Designing a nanobody against a DUF1871 family protein

An exposed phenylalanine stands out on one helix of our target, a DUF1871 family protein from Peribacillus, beside a surface rich in glutamates.

Target sequence: MAEDLYSQVQKLLENWDPFEVGADGYETEIAECMQAIYEVDSVEELSAKIINIYEFSFGEVIKIEDAKKIAAEILLLKEQSSCS

Starting nanobody: QVQLQESGGGLVQAGGSLRLSCAASGTIASRHADGWYRQAPGKERELVAGINSGGSLRYADSVKGRFTISRDNAKNTVYLQMNSLKPEDTAVYYCAVKALGPGGSGKFYRYWGQGTQVTVSS

That phenylalanine is the target's Phe56. Numbering runs sequentially along each chain, without an antibody scheme. All structures, and all gains or losses in binding, are computed rather than measured. Each mutant alters the parent sequence, meaning the best nanobody so far.

(1) Nanobody CDR3 residue Phe108 rests on target Phe58, while Arg110 pairs with target Glu27. What is the predicted net effect of Phe108Arg/Arg110Asp? A gain, making this the parent sequence. Arg108 keeps the Phe58 contact and adds a salt bridge to target Glu60. Asp110 meets target Thr28 and hydrogen-bonds to Glu27's backbone. These bonds may outweigh placing an acid near target Glu27 and Glu29.

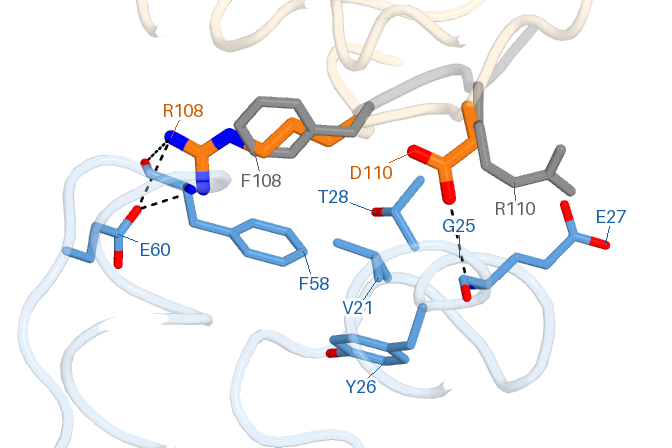
Phe108Arg/Arg110Asp near target Glu27, Phe58 and Glu60, with old side chains gray, new ones orange and target residues blue. Each close-up shows one of several predicted models, with close polar atoms joined by dashes; the text goes by what most predictions agree on, which may be fewer bonds.

(2) Nanobody Lys98, in CDR3, pairs with target Glu29, bonds to Gly25's backbone and lies against Ser57 and Phe58. Asp110 holds the backbone of target Glu27. Is predicted binding preserved, improved or reduced following Lys98Tyr/Asp110His? Reduced. No reliable binding arrangement emerges, but tyrosine cannot supply lysine's charge, a plausible cost.

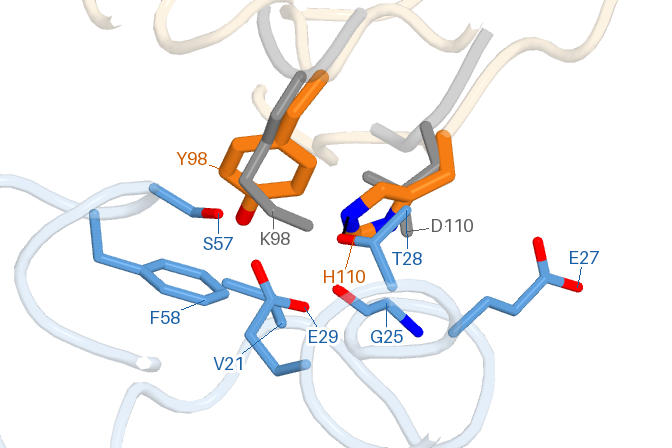
Lys98Tyr/Asp110His near target Gly25, Glu27 and Glu29.

(3) Nanobody Ile51, in CDR2, grazes target Phe56, and Lys98 pairs with target Glu29. If we can afford only predicted improvements, does Ile51Pro/Lys98Ser qualify? It doesn't; modelled binding falls sharply. The model cannot place this mutant confidently. Serine is short and uncharged, and proline may distort its strand.

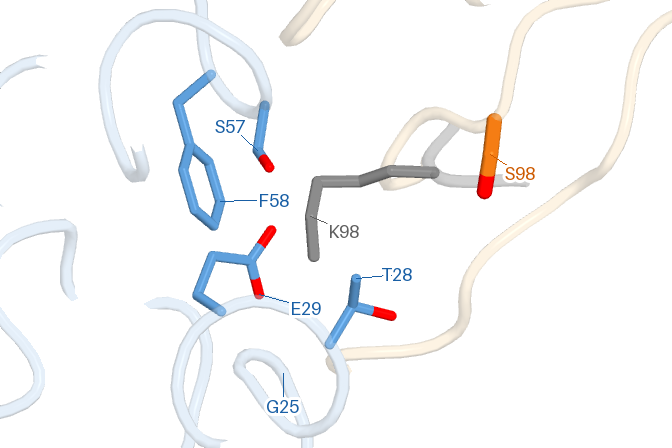
Lys98Ser near target Gly25, Glu29 and Phe58.

(4) In nanobody CDR2, Gly50 brushes target Phe56 and Asn52 sits against it. Assuming Gly50Asn/Asn52Ile is introduced, is binding predicted to drop? Yes. The resulting complex is uncertain, so contacts cannot explain why. There may be little room at position 50.

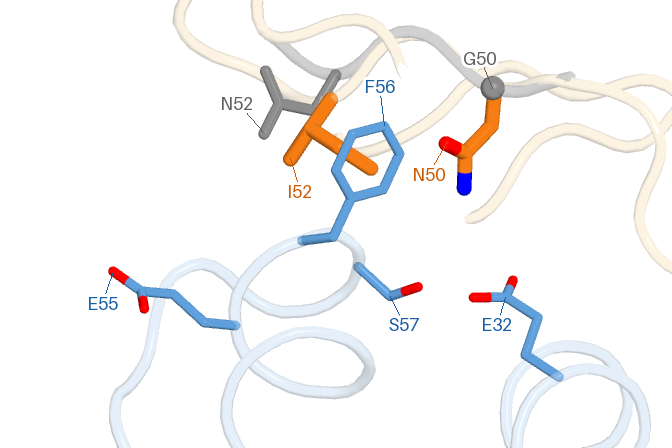
Gly50Asn/Asn52Ile laid onto the parent's pose, near target Phe56 and Ser57.

(5) Nanobody Ser56 skims target Phe56, while Arg58, also in CDR2, leans on that ring and pairs with target Glu32. What net effect is expected from Ser56Phe/Arg58Phe? A large loss, with no dependable pose. Two rings replace polar groups, perhaps too much greasy bulk beside an acidic surface.

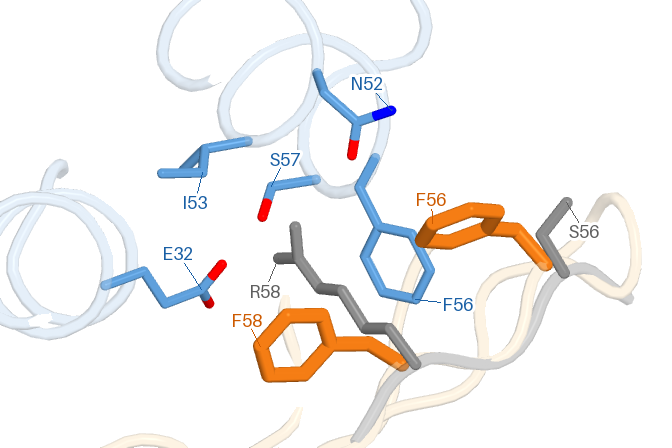
Ser56Phe/Arg58Phe laid onto the parent's pose, near target Glu32 and Phe56.

(6) Nanobody Lys98 and Arg108 both touch target Phe58 and pair with Glu29 and Glu60, respectively. Does Lys98Ala/Arg108Lys preserve, improve or reduce predicted binding? It reduces it, leaving the arrangement unresolved. Position 108 stays positive, so the lost charge at 98 is the likelier culprit.

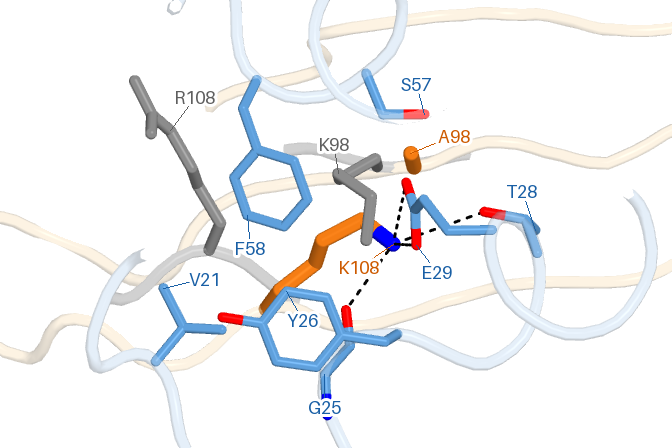
Lys98Ala/Arg108Lys near target Gly25, Glu29 and Phe58.

(7) Nanobody Ile51 lies at the fringe of target Phe56, and Asn52 presses against it. Does Ile51Leu/Asn52His earn a place on a budget reserved for predicted gains? No; computed binding drops steeply. Without a trustworthy pose the cause is unclear, though histidine may fit poorly where the smaller amide sat.

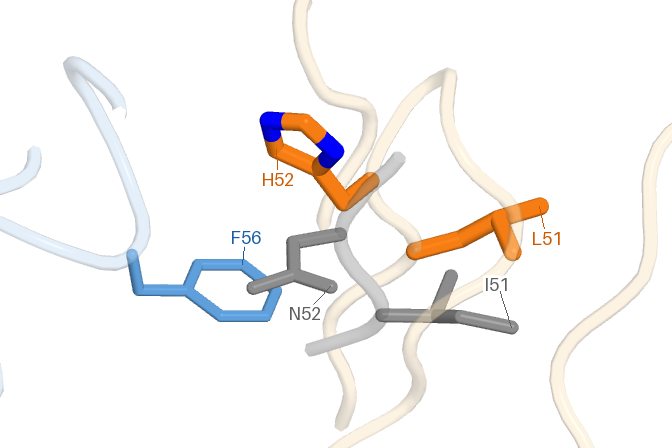
Ile51Leu/Asn52His beside target Phe56.

(8) Nanobody Arg58 and Lys98 form salt bridges with target Glu32 and Glu29, respectively. Suppose we make Arg58Tyr/Lys98Ser: is binding predicted to drop? Yes, greatly. No convincing complex is found, possibly because two positive charges facing the acidic helix vanish together.

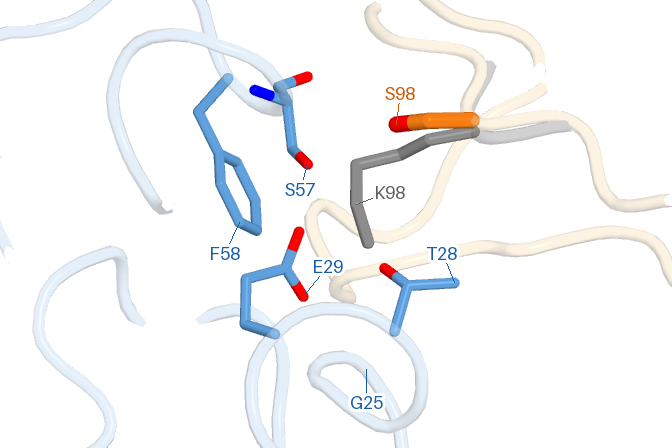
Lys98Ser laid onto the parent's pose, near target Gly25 and Glu29.

(9) Nanobody Ala33, in CDR1, contacts target Phe56, which CDR2's Leu57 only grazes. What is the net effect on modelled binding of Ala33Lys/Leu57Gln? A gain, and both replacements carry forward. Lys33 keeps the Phe56 contact, forms salt bridges with target Glu29 and Glu32, and hydrogen-bonds to Thr28 and Ser57. Nanobody Arg58 gives up Glu32, Asp110 gains a bond to target Thr28, and Gln57 remains peripheral. The lysine probably matters most, since its long chain can pass the ring and deliver a charge between two acids.

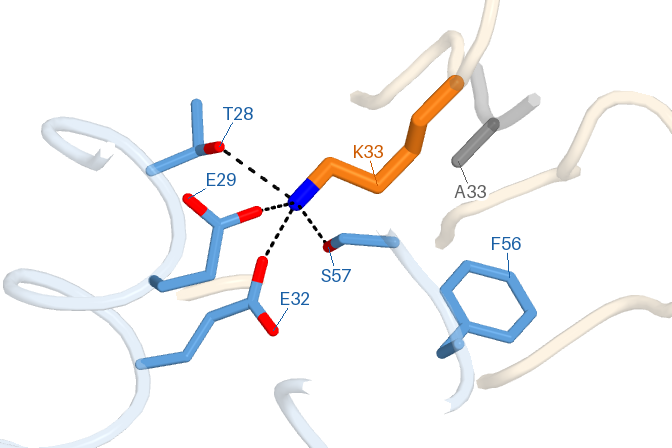
Ala33Lys among target Thr28, Glu29, Glu32, Phe56 and Ser57.

(10) Nanobody Lys98 still bridges to target Glu29, and Asp110 bonds to target Glu27 and Thr28. Is predicted binding preserved, improved or reduced by Lys98Arg/Asp110Thr? Greatly reduced. Arg98 retains only the bond to target Gly25, and Thr110 hardly reaches Thr28. Positive charge alone seems insufficient without the right geometry.

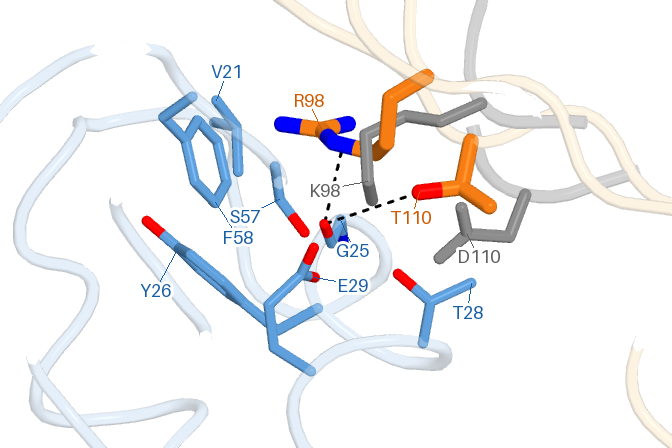
Lys98Arg/Asp110Thr near target Gly25, Thr28 and Glu29.

(11) Nanobody Gly50 skirts target Phe56, while Asp110 grips the backbone of target Glu27 and Thr28. With only predicted improvements worth buying, does Gly50Leu/Asp110Glu qualify? It doesn't; modelled binding goes down. The nanobody docks differently, with Leu50 on target Phe58 and Glu110 on Phe56. Either larger side chain might disrupt the original fit.

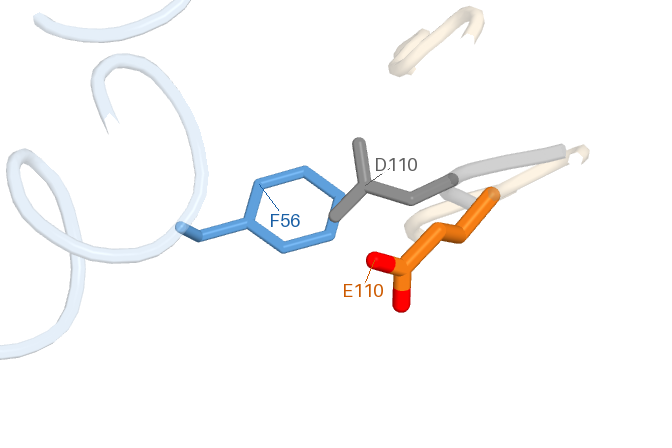
Asp110Glu beside target Phe56, with the old binder laid onto the new pose.

(12) Nanobody Lys33 and Lys98 share target Glu29, and Lys33 also pairs with Glu32. If Lys33His/Lys98Trp is introduced, is binding predicted to drop? Yes, heavily. His33 keeps target Phe56 and Ser57, while Trp98 touches Phe58 and hydrogen-bonds to Glu29. Nanobody Arg58 regains Glu32, but the rings apparently cannot make up for the lysines' salt bridges.

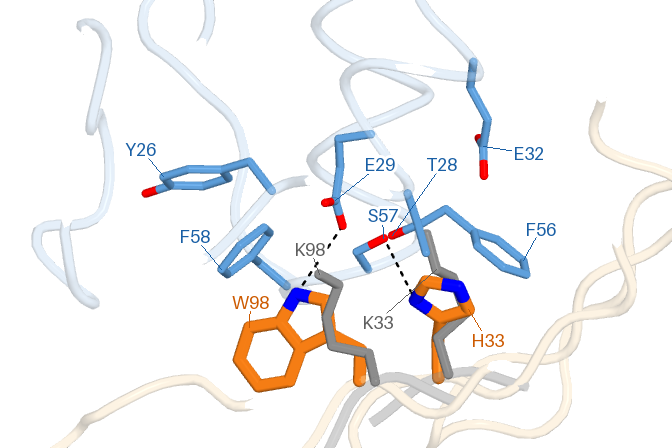
Lys33His/Lys98Trp near target Glu29, Glu32, Phe56 and Phe58.

(13) Nanobody Gln57 brushes target Phe56, and CDR3's Lys107 brushes target Val21. What net effect is predicted for Gln57Ile/Lys107Arg? A gain, giving a new parent sequence. Ile57 stays marginal, while Arg107 lightly follows the target loop from Val21 to Asp24. Nanobody Ser56 settles on target Phe56, and Arg108 leaves Phe58. Proximity to Asp24 may help, but these contacts do not clearly explain the gain.

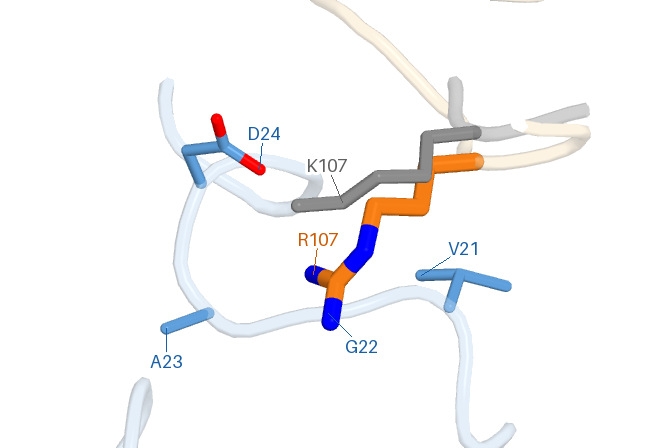
Gln57Ile/Lys107Arg, shown at position 107 beside target Val21 through Asp24.

(14) Nanobody Asn52 now hydrogen-bonds to the backbone of target Phe56, and CDR3's Ala96 just reaches target Thr28. Does Asn52Ser/Ala96Leu leave predicted binding level, higher or lower? Much lower. Ser52 touches Phe56 without that bond. Leu96 presses on Thr28, and nanobody Asp110 loses its bond to that residue's backbone. A shortened side chain and possible crowding could both contribute, despite new contacts from nanobody Arg107 and Arg108.

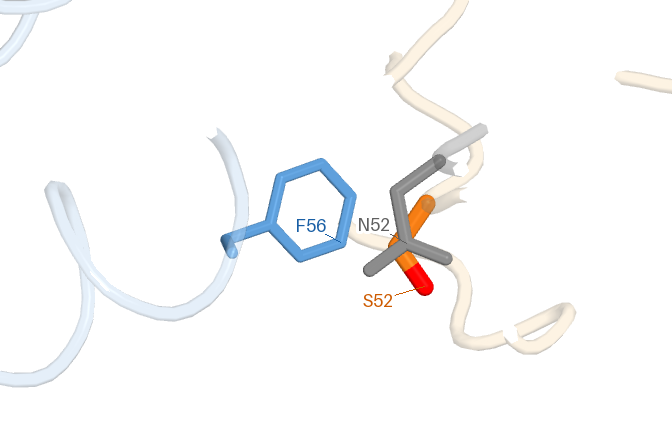
Asn52Ser beside target Phe56.

(15) Nanobody Arg58 lies on target Phe56 and bonds to the target's Asn52, while Asp110 bonds to target Glu27 and Thr28. Would Arg58Phe/Asp110Val qualify for a budget limited to predicted gains? No; computed binding falls a long way. The new side chains still touch target Phe56 and Thr28, respectively, but neither can hydrogen-bond. Removing the acid from beside the glutamates apparently fails to repay those losses.

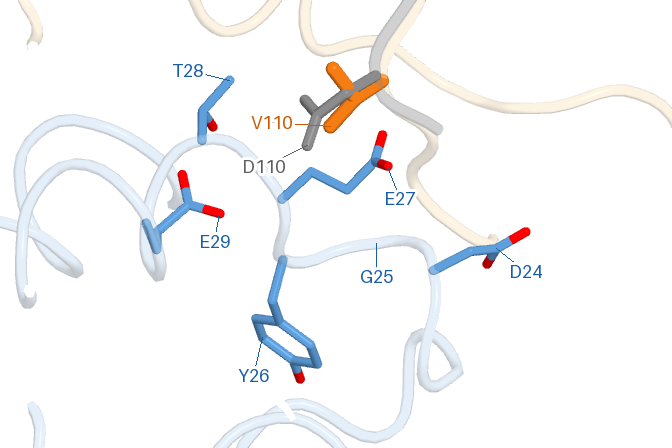
Asp110Val near target Glu27, Thr28 and Glu29.

(16) Nanobody His32, in CDR1, now only grazes target Ser57, and Arg58 contacts target Asn52 and Phe56. Assuming His32Gln/Arg58Gln is introduced, is binding predicted to drop? No, it is predicted to rise, and both replacements stay. Gln32 skims target Ser57 and Phe58, while Gln58 keeps the Phe56 contact. Position 58 evidently need not be charged, though the contacts leave the gain unexplained.

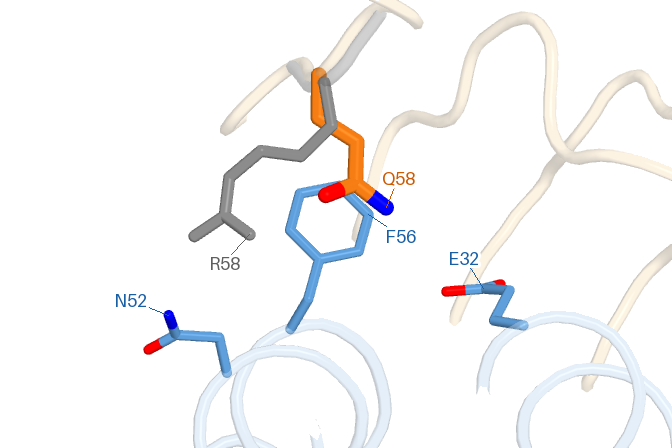
Arg58Gln near target Glu32, Asn52 and Phe56.

Mutant 16 is the best overall, with a confidently modelled interface and far better predicted binding than the start. It carries His32Gln/Ala33Lys/Leu57Ile/Arg58Gln/Lys107Arg/Phe108Arg/Arg110Asp.

Final nanobody: QVQLQESGGGLVQAGGSLRLSCAASGTIASRQKDGWYRQAPGKERELVAGINSGGSIQYADSVKGRFTISRDNAKNTVYLQMNSLKPEDTAVYYCAVKALGPGGSGRRYDYWGQGTQVTVSS

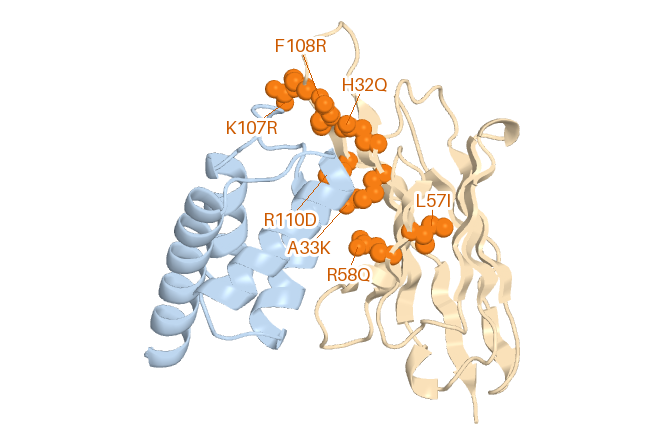
The final complex, with the target pale blue, the nanobody pale orange and side chains differing from the start as orange spheres.

Because replacements came in pairs, the lessons for single positions are inferences. The predictions favor lysines at nanobody positions 33 and 98, which meet the target's Glu29 and Glu32 while lying against its phenylalanines. They favor a short acid, Asp110, bonding to the backbone of target Glu27 and Thr28, and the amides Asn52 and Gln58 against target Phe56. In the final model, nanobody Arg107 pairs with target Asp24, and Arg108 makes backbone bonds to Val21 and Gly25. Framework residues Tyr37, Glu46, Leu47 and Trp112, never varied, cover the target helix from Glu27 to Gln35.

The predictions argue against replacing nanobody Ile51, Asn52, Lys98 or Asp110, even conservatively, against enlarging Gly50 or Ala96, and against aromatic rings at position 58. Despite its exposed phenylalanines, this target appears to prefer precisely placed charges and hydrogen bonds to added hydrophobic bulk.